Designing a minibinder for a DUF3016 protein

The target is a DUF3016 domain-containing protein from Undibacterium.

Target sequence: MKKLLLATLLLGSLSHTALAGEAKVSWGKLDNFSDIHPGHSENKDQFRARLMQEFADVFNGFAQKLPEGFVLQIDVSDLDLAGDIRPGIWLQGTQIRLMREIYWPKMSFTYELRNAQQEVVAKGKEELNDMDYLHRVKIPSGKTSFDYEEKMLQTWFKRQVATGQFPSKDSKAIAGNP

Starting binder: QSRRPDDVDLKFYEENDYYILRLTFDDGKVYEIKIEKEDGKYPPKKLKTSDGKVIYAKLDDKGQLTVVIKE

Structure prediction before any mutation:
């Protein structure tokens, strides 16, 4: 009977272990970024907080495909959101972004991927420019302000897995795991 | 941010139960897209112009209006 309590405590400790990878995102000096402008009456600090949260959610979504214990660190140094902000809006709280071929999104960041032993297994610097972004997302979903940027980053992440830079939870299946 | 010149002016304003997006091009052509709730949501809207452009408009649940102009 005494060992049952100890086993419960040990199971509680093991529940800390992540079942997939995770991502951590840090941001440089946002005032120096090329375009993270809300474009209307939305409070700048509220928009920036929402932006940082939604991009963290994007990278953590990618990290769900990484093996358990892996940590993807992203350090963002610049972001140029897709489209052009247009002034003169009549509706309070509405922000207009005009998407044309010439207004592609850009993002600069460094990344480090650490395994469960905290060893760096991949690192690099990216300067992404998605000039074909209008073909990737035809109509925005309306669930987020950042559909084009998410697709650009998804393309980048899939390339890291396809080229073997990043391991995948599914790599065991590819290596003959039925 | 530095803006690149282009040939369109956008205005977005509320009518009674819907919004109007008005696009005015430098050649004098004007297009309007009506944006209204359907089943509690603002569905995406599409307009083909007489000169072959395709215009999409989507008002998201965060209050951002995205306008796409394709040639």
């Amino acid at each position: 009977m005494k060992k049952l309590l100890l086993a419960t405590l040990l199971l509680g400790s093991l529940s800390h272990t992540a079942l997939a990878g995770e991502a951590k995102v840090s941001w440089g000096k946002l005032d120096n970024f090329s375009d993270i402008h809300p474009g209307h009456s939305e409070n700048k600090d509220q928009f920036r907080a929402r932006l940082m949260q939604e991009f963290a959610d994007v990278f953590n979504g990618f990290a769900q495909k990484l093996p358990e214990g892996f940590v993807l660190q992203i350090d963002v140094s610049d972001l140029d959101l897709a489209g052009d902000i247009r002034p003169g809006i009549w509706l309070q709280g509405t922000q207009i972004r005009l998407m044309r071929e010439i207004y592609w999104p850009k993002m600069s960041f460094t990344y480090e991927l650490r395994n469960a032993q905290q060893e760096v297994v991949a690192k690099g610097k990216e300067e992404l420019n998605d000039m074909d972004y209008l073909h990737r997302v035809k109509i925005p979903s309306g669930k987020t302000s950042f559909d084009y940027e998410e697709k650009m980053l998804q393309t980048w992440f899939k390339r890291q897995v396809a080229t073997g830079q990043f391991p995948s939870k599914d790599s065991k299946a590819i290596a003959g795991n039925p | 941010q530095s803006r690149r010149p282009d040939d369109v002016d956008l205005k977005f304003y509320e009518e009674n139960d819907y919004y109007i997006l008005r696009l005015t091009f430098d050649d004098g052509k004007v297009y309007e897209i009506k944006i209204e709730k359907e089943d509690g949501k603002y569905p995406p809207k599409k307009l083909k112009t007489s000169d072959g452009k395709v215009i999409y408009a989507k008002l998201d649940d965060k209050g951002q209006l995205t306008v796409v102009i394709k040639e």

Every structure and ranking here is a prediction, computed from a modeled interface rather than measured.

What happens with V67A, on the binder's sixth strand? The candidate ranks about level with the starting design, which remains the template, the best design so far. Alanine gives up valine's packing against target I96 and L98 but keeps the backbone hydrogen bonds to target R97 and M99. That strand pairing may matter more here than the side chain.

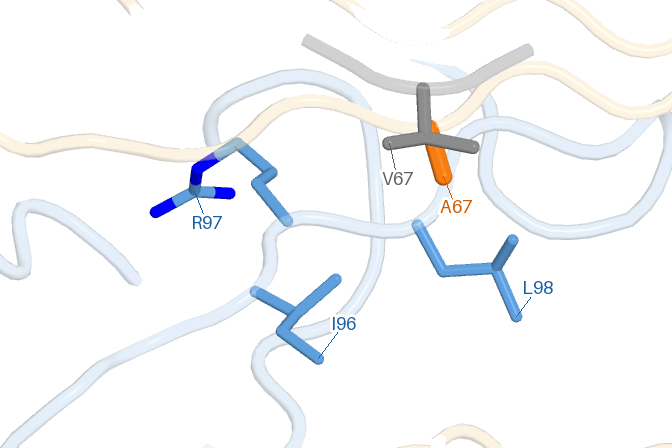
V67A beside target I96, R97 and L98, with the old side chain gray, the new one orange and target residues blue. These views use one predicted model apiece and draw its polar contacts as dashes; a bond that most other predictions lack is treated as absent in the text.

How does K58H/K62R fare, in the fifth strand and the following loop? It ranks higher and becomes the template. Histidine rests against target G142 as lysine did. Arginine stays against the like-charged target R50 and adds a salt bridge to target E42. The bridge could help, but this pair cannot tell us which mutation is responsible.

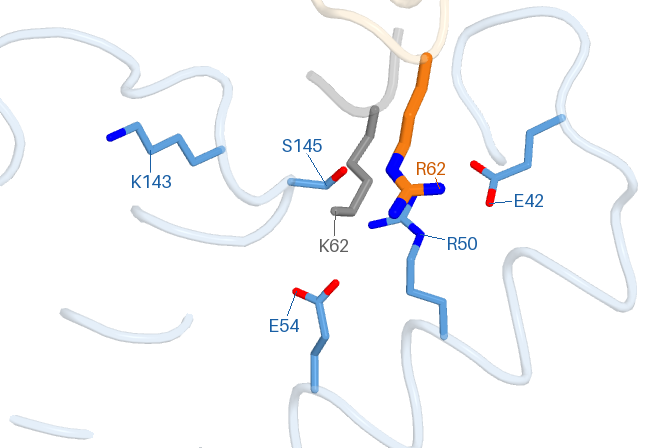
K62R with target E42, R50 and E54.

What about V8I/Q64E, on the first and sixth strands? This candidate ranks lower and is set aside. Isoleucine keeps the backbone hydrogen bond to target R86 and adds packing against target R100. Glutamate trades glutamine's contact with target G39 for hydrogen bonds to target H40 and S145 and a salt bridge to target R50. It also sits near the negative target E42, so repulsion may outweigh those gains, though V8I could share the blame.

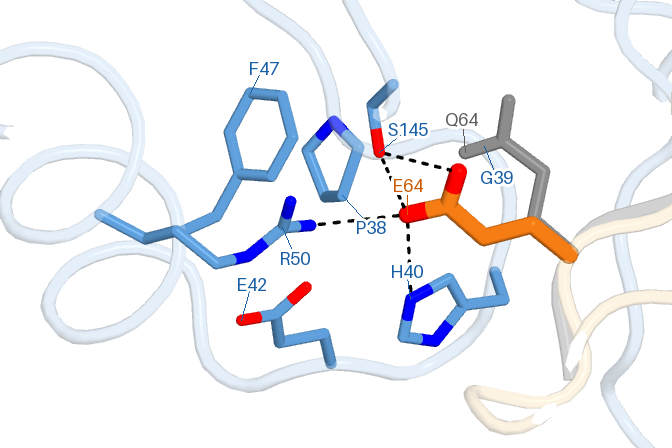
Q64E among target G39, H40, E42, R50 and S145.

Does K11S, on the first strand, make a difference? The ranking hardly moves, and the template stays. Serine loses lysine's packing against target W90. Elsewhere, binder R4 meets target I102, while binder R62 loses its bridge to target E42. Neither lost contact appears essential.

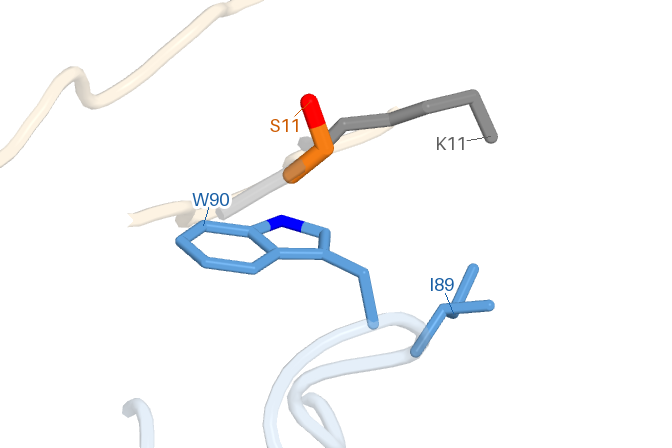
K11S near target I89 and W90.

And K11D/Y13L, both on that strand? The pair ranks about the same as the template and is not kept. Binder K11 lay against target W90, and binder Y13 grazed target W90 and L91, whereas neither replacement holds a steady contact. Binder R3 gains a salt bridge to target D84, which may offset a small loss.

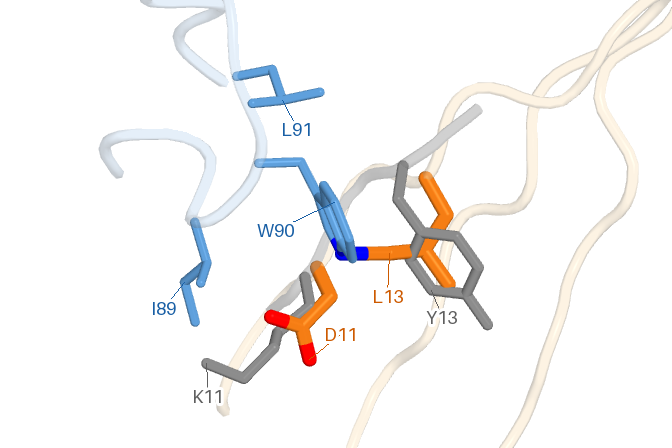
K11D/Y13L beside target I89, W90 and L91.

Where does E14L, further along the first strand, land? It comes out roughly even, leaving the template unchanged. Glutamate only brushed target L91, and leucine makes no lasting contact. A hydrophobic side chain presumably gains little from a hydrophobic neighbor unless the two actually pack.

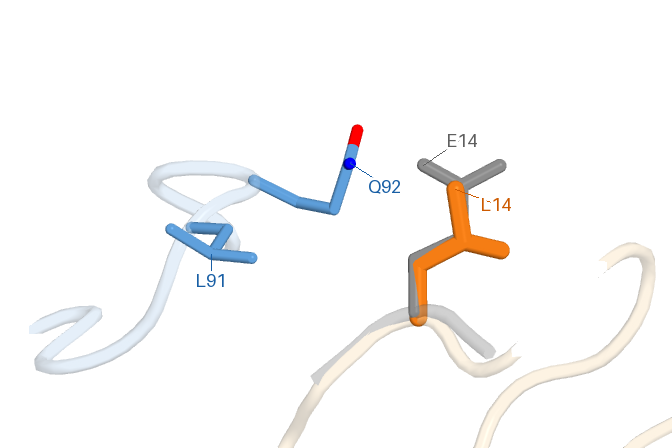
E14L near target L91 and Q92.

What does an added hydroxyl do in F12Y, on the same strand? It leaves the ranking much as it was, so phenylalanine stays. Tyrosine extends the ring's packing from target T94 to target W90 and I96 as well, while binder R62 loses its salt bridge. Touching more of the target need not improve the prediction.

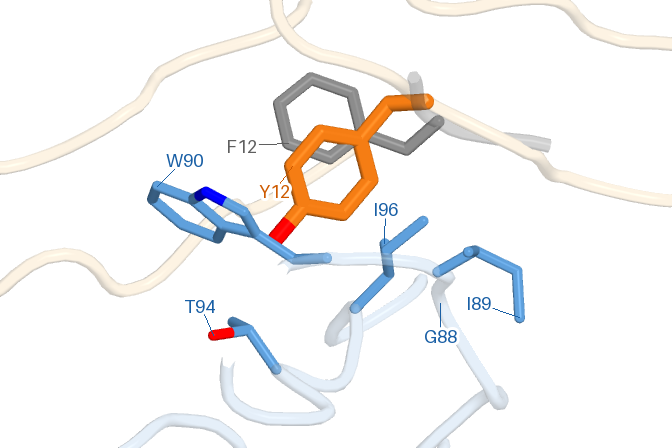
F12Y with target W90, T94 and I96.

How about Q64T, on the sixth strand? This candidate ranks alongside the template without replacing it. The shorter threonine loses glutamine's packing and hydrogen bond with target G39 and only skims target Q95. Binder G63 gains a backbone hydrogen bond with that glutamine, while binder L10 and V67 lose their packing against target I96. These changes may cancel.

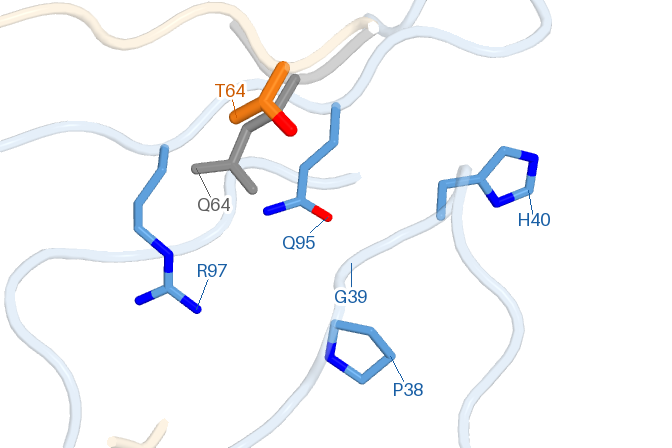
Q64T near target G39, H40 and Q95.

What follows from R62N/I69L, in the sixth strand and the loop before it? There is no clear change in rank, and neither is carried forward. Asparagine gives up the bridge to target E42, but it still packs against target R50, now without repulsion, and its backbone hydrogen-bonds to target H40. Leucine keeps isoleucine's backbone pairing with target M99 and packing against target R100, losing only the contact with target L98.

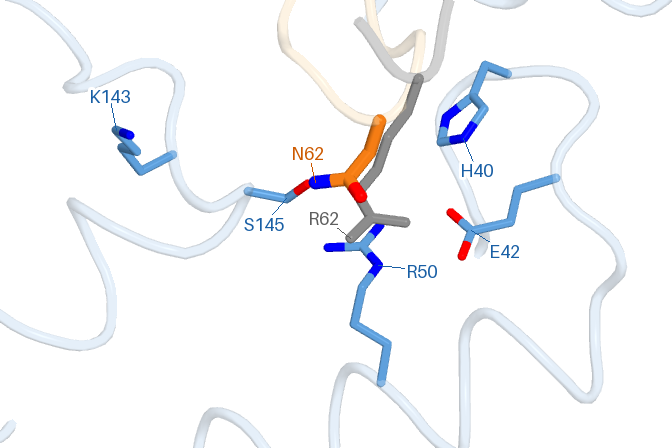
R62N with target H40, E42 and R50.

What if that asparagine comes with the original fifth-strand lysine, as H58K/R62N? The result is a near tie, and the template holds. Lysine packs against target P140 as well as G142, and asparagine keeps only the packing against target R50. Binder L10, F12 and P44 gain packing, while binder Q64 loses some. Since this candidate differs from the start only at position 62, the earlier gain seems to require neither histidine nor the salt bridge. Replacing binder K62 may be what counts.

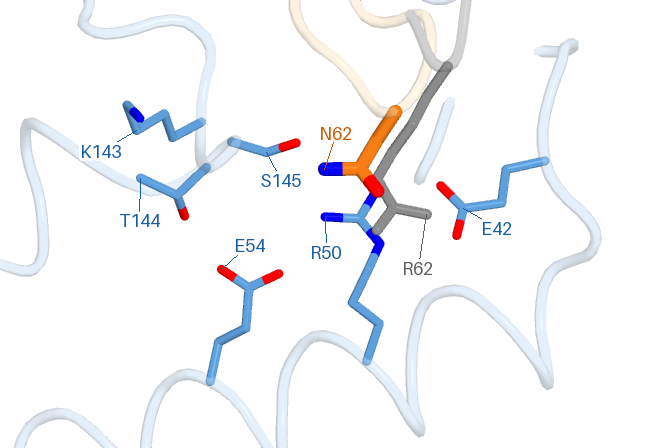
R62N beside target E42, R50 and E54.

Where does D7A/K11V, in the opening loop and first strand, place? It ranks lower, and both mutations are dropped. Alanine cannot make aspartate's salt bridge to target R100, and valine packs against target I89 and L91 instead of W90. Binder R62 also loses its bridge, while binder P44 meets target I139. Because position 11 tolerated serine and aspartate, D7A is the likelier cause, although it is not tested alone.

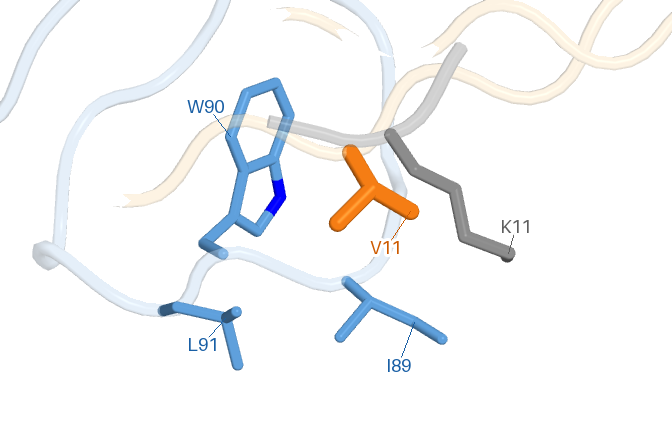
K11V with target I89, W90 and L91.

What does V68K do on the sixth strand? It ranks far lower and is discarded. Valine packed against target M99 and P140, whereas lysine reaches to target L134, packing there and hydrogen-bonding to its backbone. The whole binder shifts. Despite some new contacts, binder V8, L10 and F12 lose their holds on target R86, I96 and T94, respectively. A long, charged side chain seems a poor fit for this nonpolar patch, with effects reaching another strand.

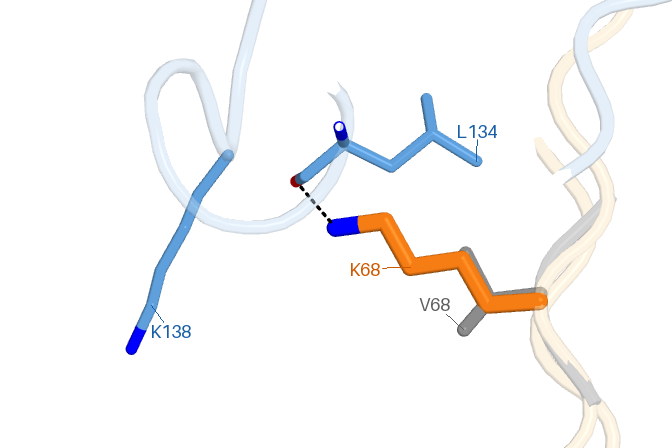
V68K near target L134 and K138, with the old binder laid onto the new pose.

How does L10Y, on the first strand, compare? It ranks far below the template, which keeps its leucine. That leucine sits against the hydrophobic target I96 and L98. Tyrosine leaves the latter, packs against target R86, W90 and I96, and hydrogen-bonds to the backbone of target R86, P87 and G88. The new bonds apparently cannot repay the loss of a snug aliphatic fit, perhaps because polar groups must shed water to form them.

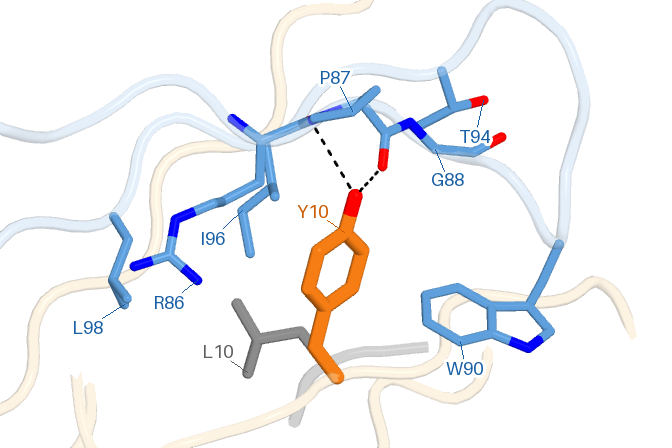
L10Y among target R86, P87, G88, W90, I96 and L98.

What comes of R3K, in the opening loop? The candidate ranks higher and takes over as the template. Arginine had no stable contact. Lysine forms salt bridges with target D35 and D80, hydrogen-bonds to the backbone of target L81 and G83, and packs against target D35, D84 and Y103, while its own backbone bonds to target D84. Its compact ammonium group probably fits this acidic site better than arginine's broad guanidinium, despite the positive target R97 nearby. Binder R4 and E14 also gain hydrogen bonds to target Y103 and Q92, respectively, though binder R62 loses its bridge.

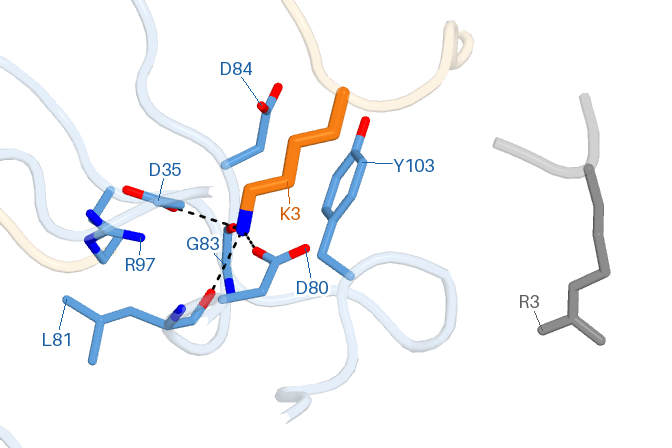
R3K with target D35, D80, L81, G83, D84 and Y103, with the old binder laid onto the new pose.

What about Y13F/E14P, neighbors on the first strand? The pair ranks far lower and is not adopted. In the template, binder Y13 brushes target W90 and binder E14 hydrogen-bonds to target Q92. The candidate cannot be placed reliably on the target, so there are no new contacts to interpret. Proline lacks a backbone amide hydrogen and may disturb the strand.

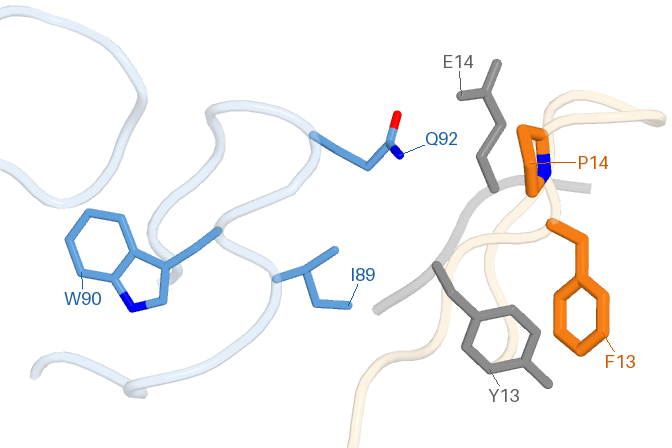
Y13F/E14P with target I89, W90 and Q92.

And E14P/P44T, which pairs that strand mutation with one in a loop? This too ranks far lower, so the template stands. Proline packs against target L91 and Q92 in place of glutamate's hydrogen bond, and threonine grazes target I139 from a position that had no steady contact. Meanwhile, binder K3 loses its salt bridges to target D35 and D80. E14P is the shared suspect in both drops, though never isolated. Since leucine was tolerated there in an earlier template, backbone distortion seems likelier than the loss of charge.

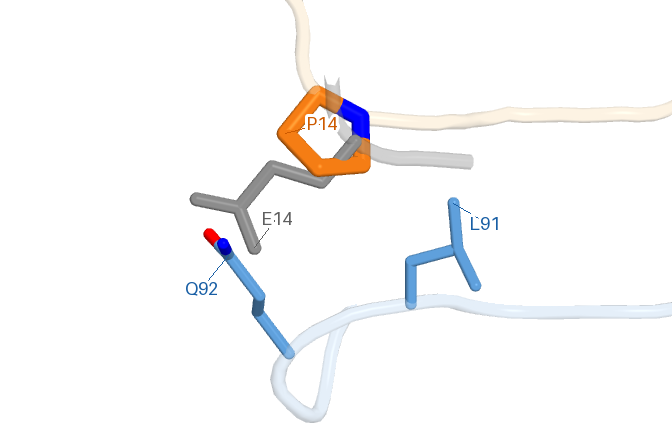
E14P beside target L91 and Q92.

The best design overall carries R3K/K58H/K62R. It ranks far higher than the start, and its interface is predicted with confidence.

Final binder: QSKRPDDVDLKFYEENDYYILRLTFDDGKVYEIKIEKEDGKYPPKKLKTSDGKVIYAHLDDRGQLTVVIKE

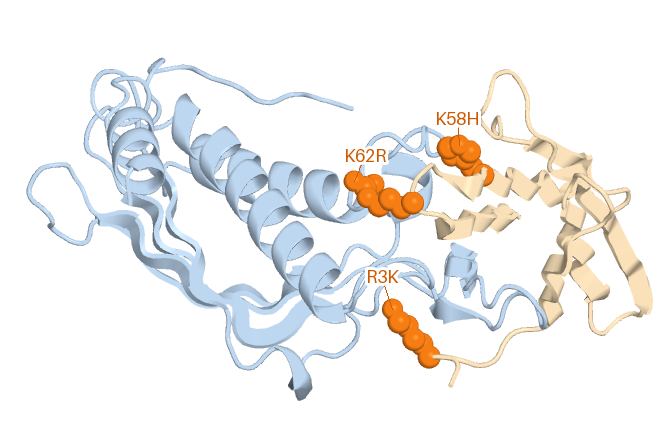
The final complex, with the target pale blue, the binder pale orange and the side chains of R3K/K58H/K62R as orange spheres.

So what does this target want from a binder? The predictions favor a strand in which binder L65, V67 and I69 pair with the backbone of target R97 and M99. Around it they favor modest aliphatic side chains, particularly leucine at binder position 10, against target I96 and L98, and valine at 68, against target M99. In the opening loop, they favor lysine at position 3 for target D35 and D80, and probably aspartate at 7 for target R100. At binder position 62, arginine or asparagine appears preferable to lysine.

Binder positions 11, 12 and 67 show some room for variation. The changes to avoid are tyrosine at 10 and lysine at 68, and, on evidence from paired mutations only, proline at 14, alanine at 7 and glutamate at 64. Predicted binding seems to depend more on how well a side chain suits its site than on how much of the target it touches.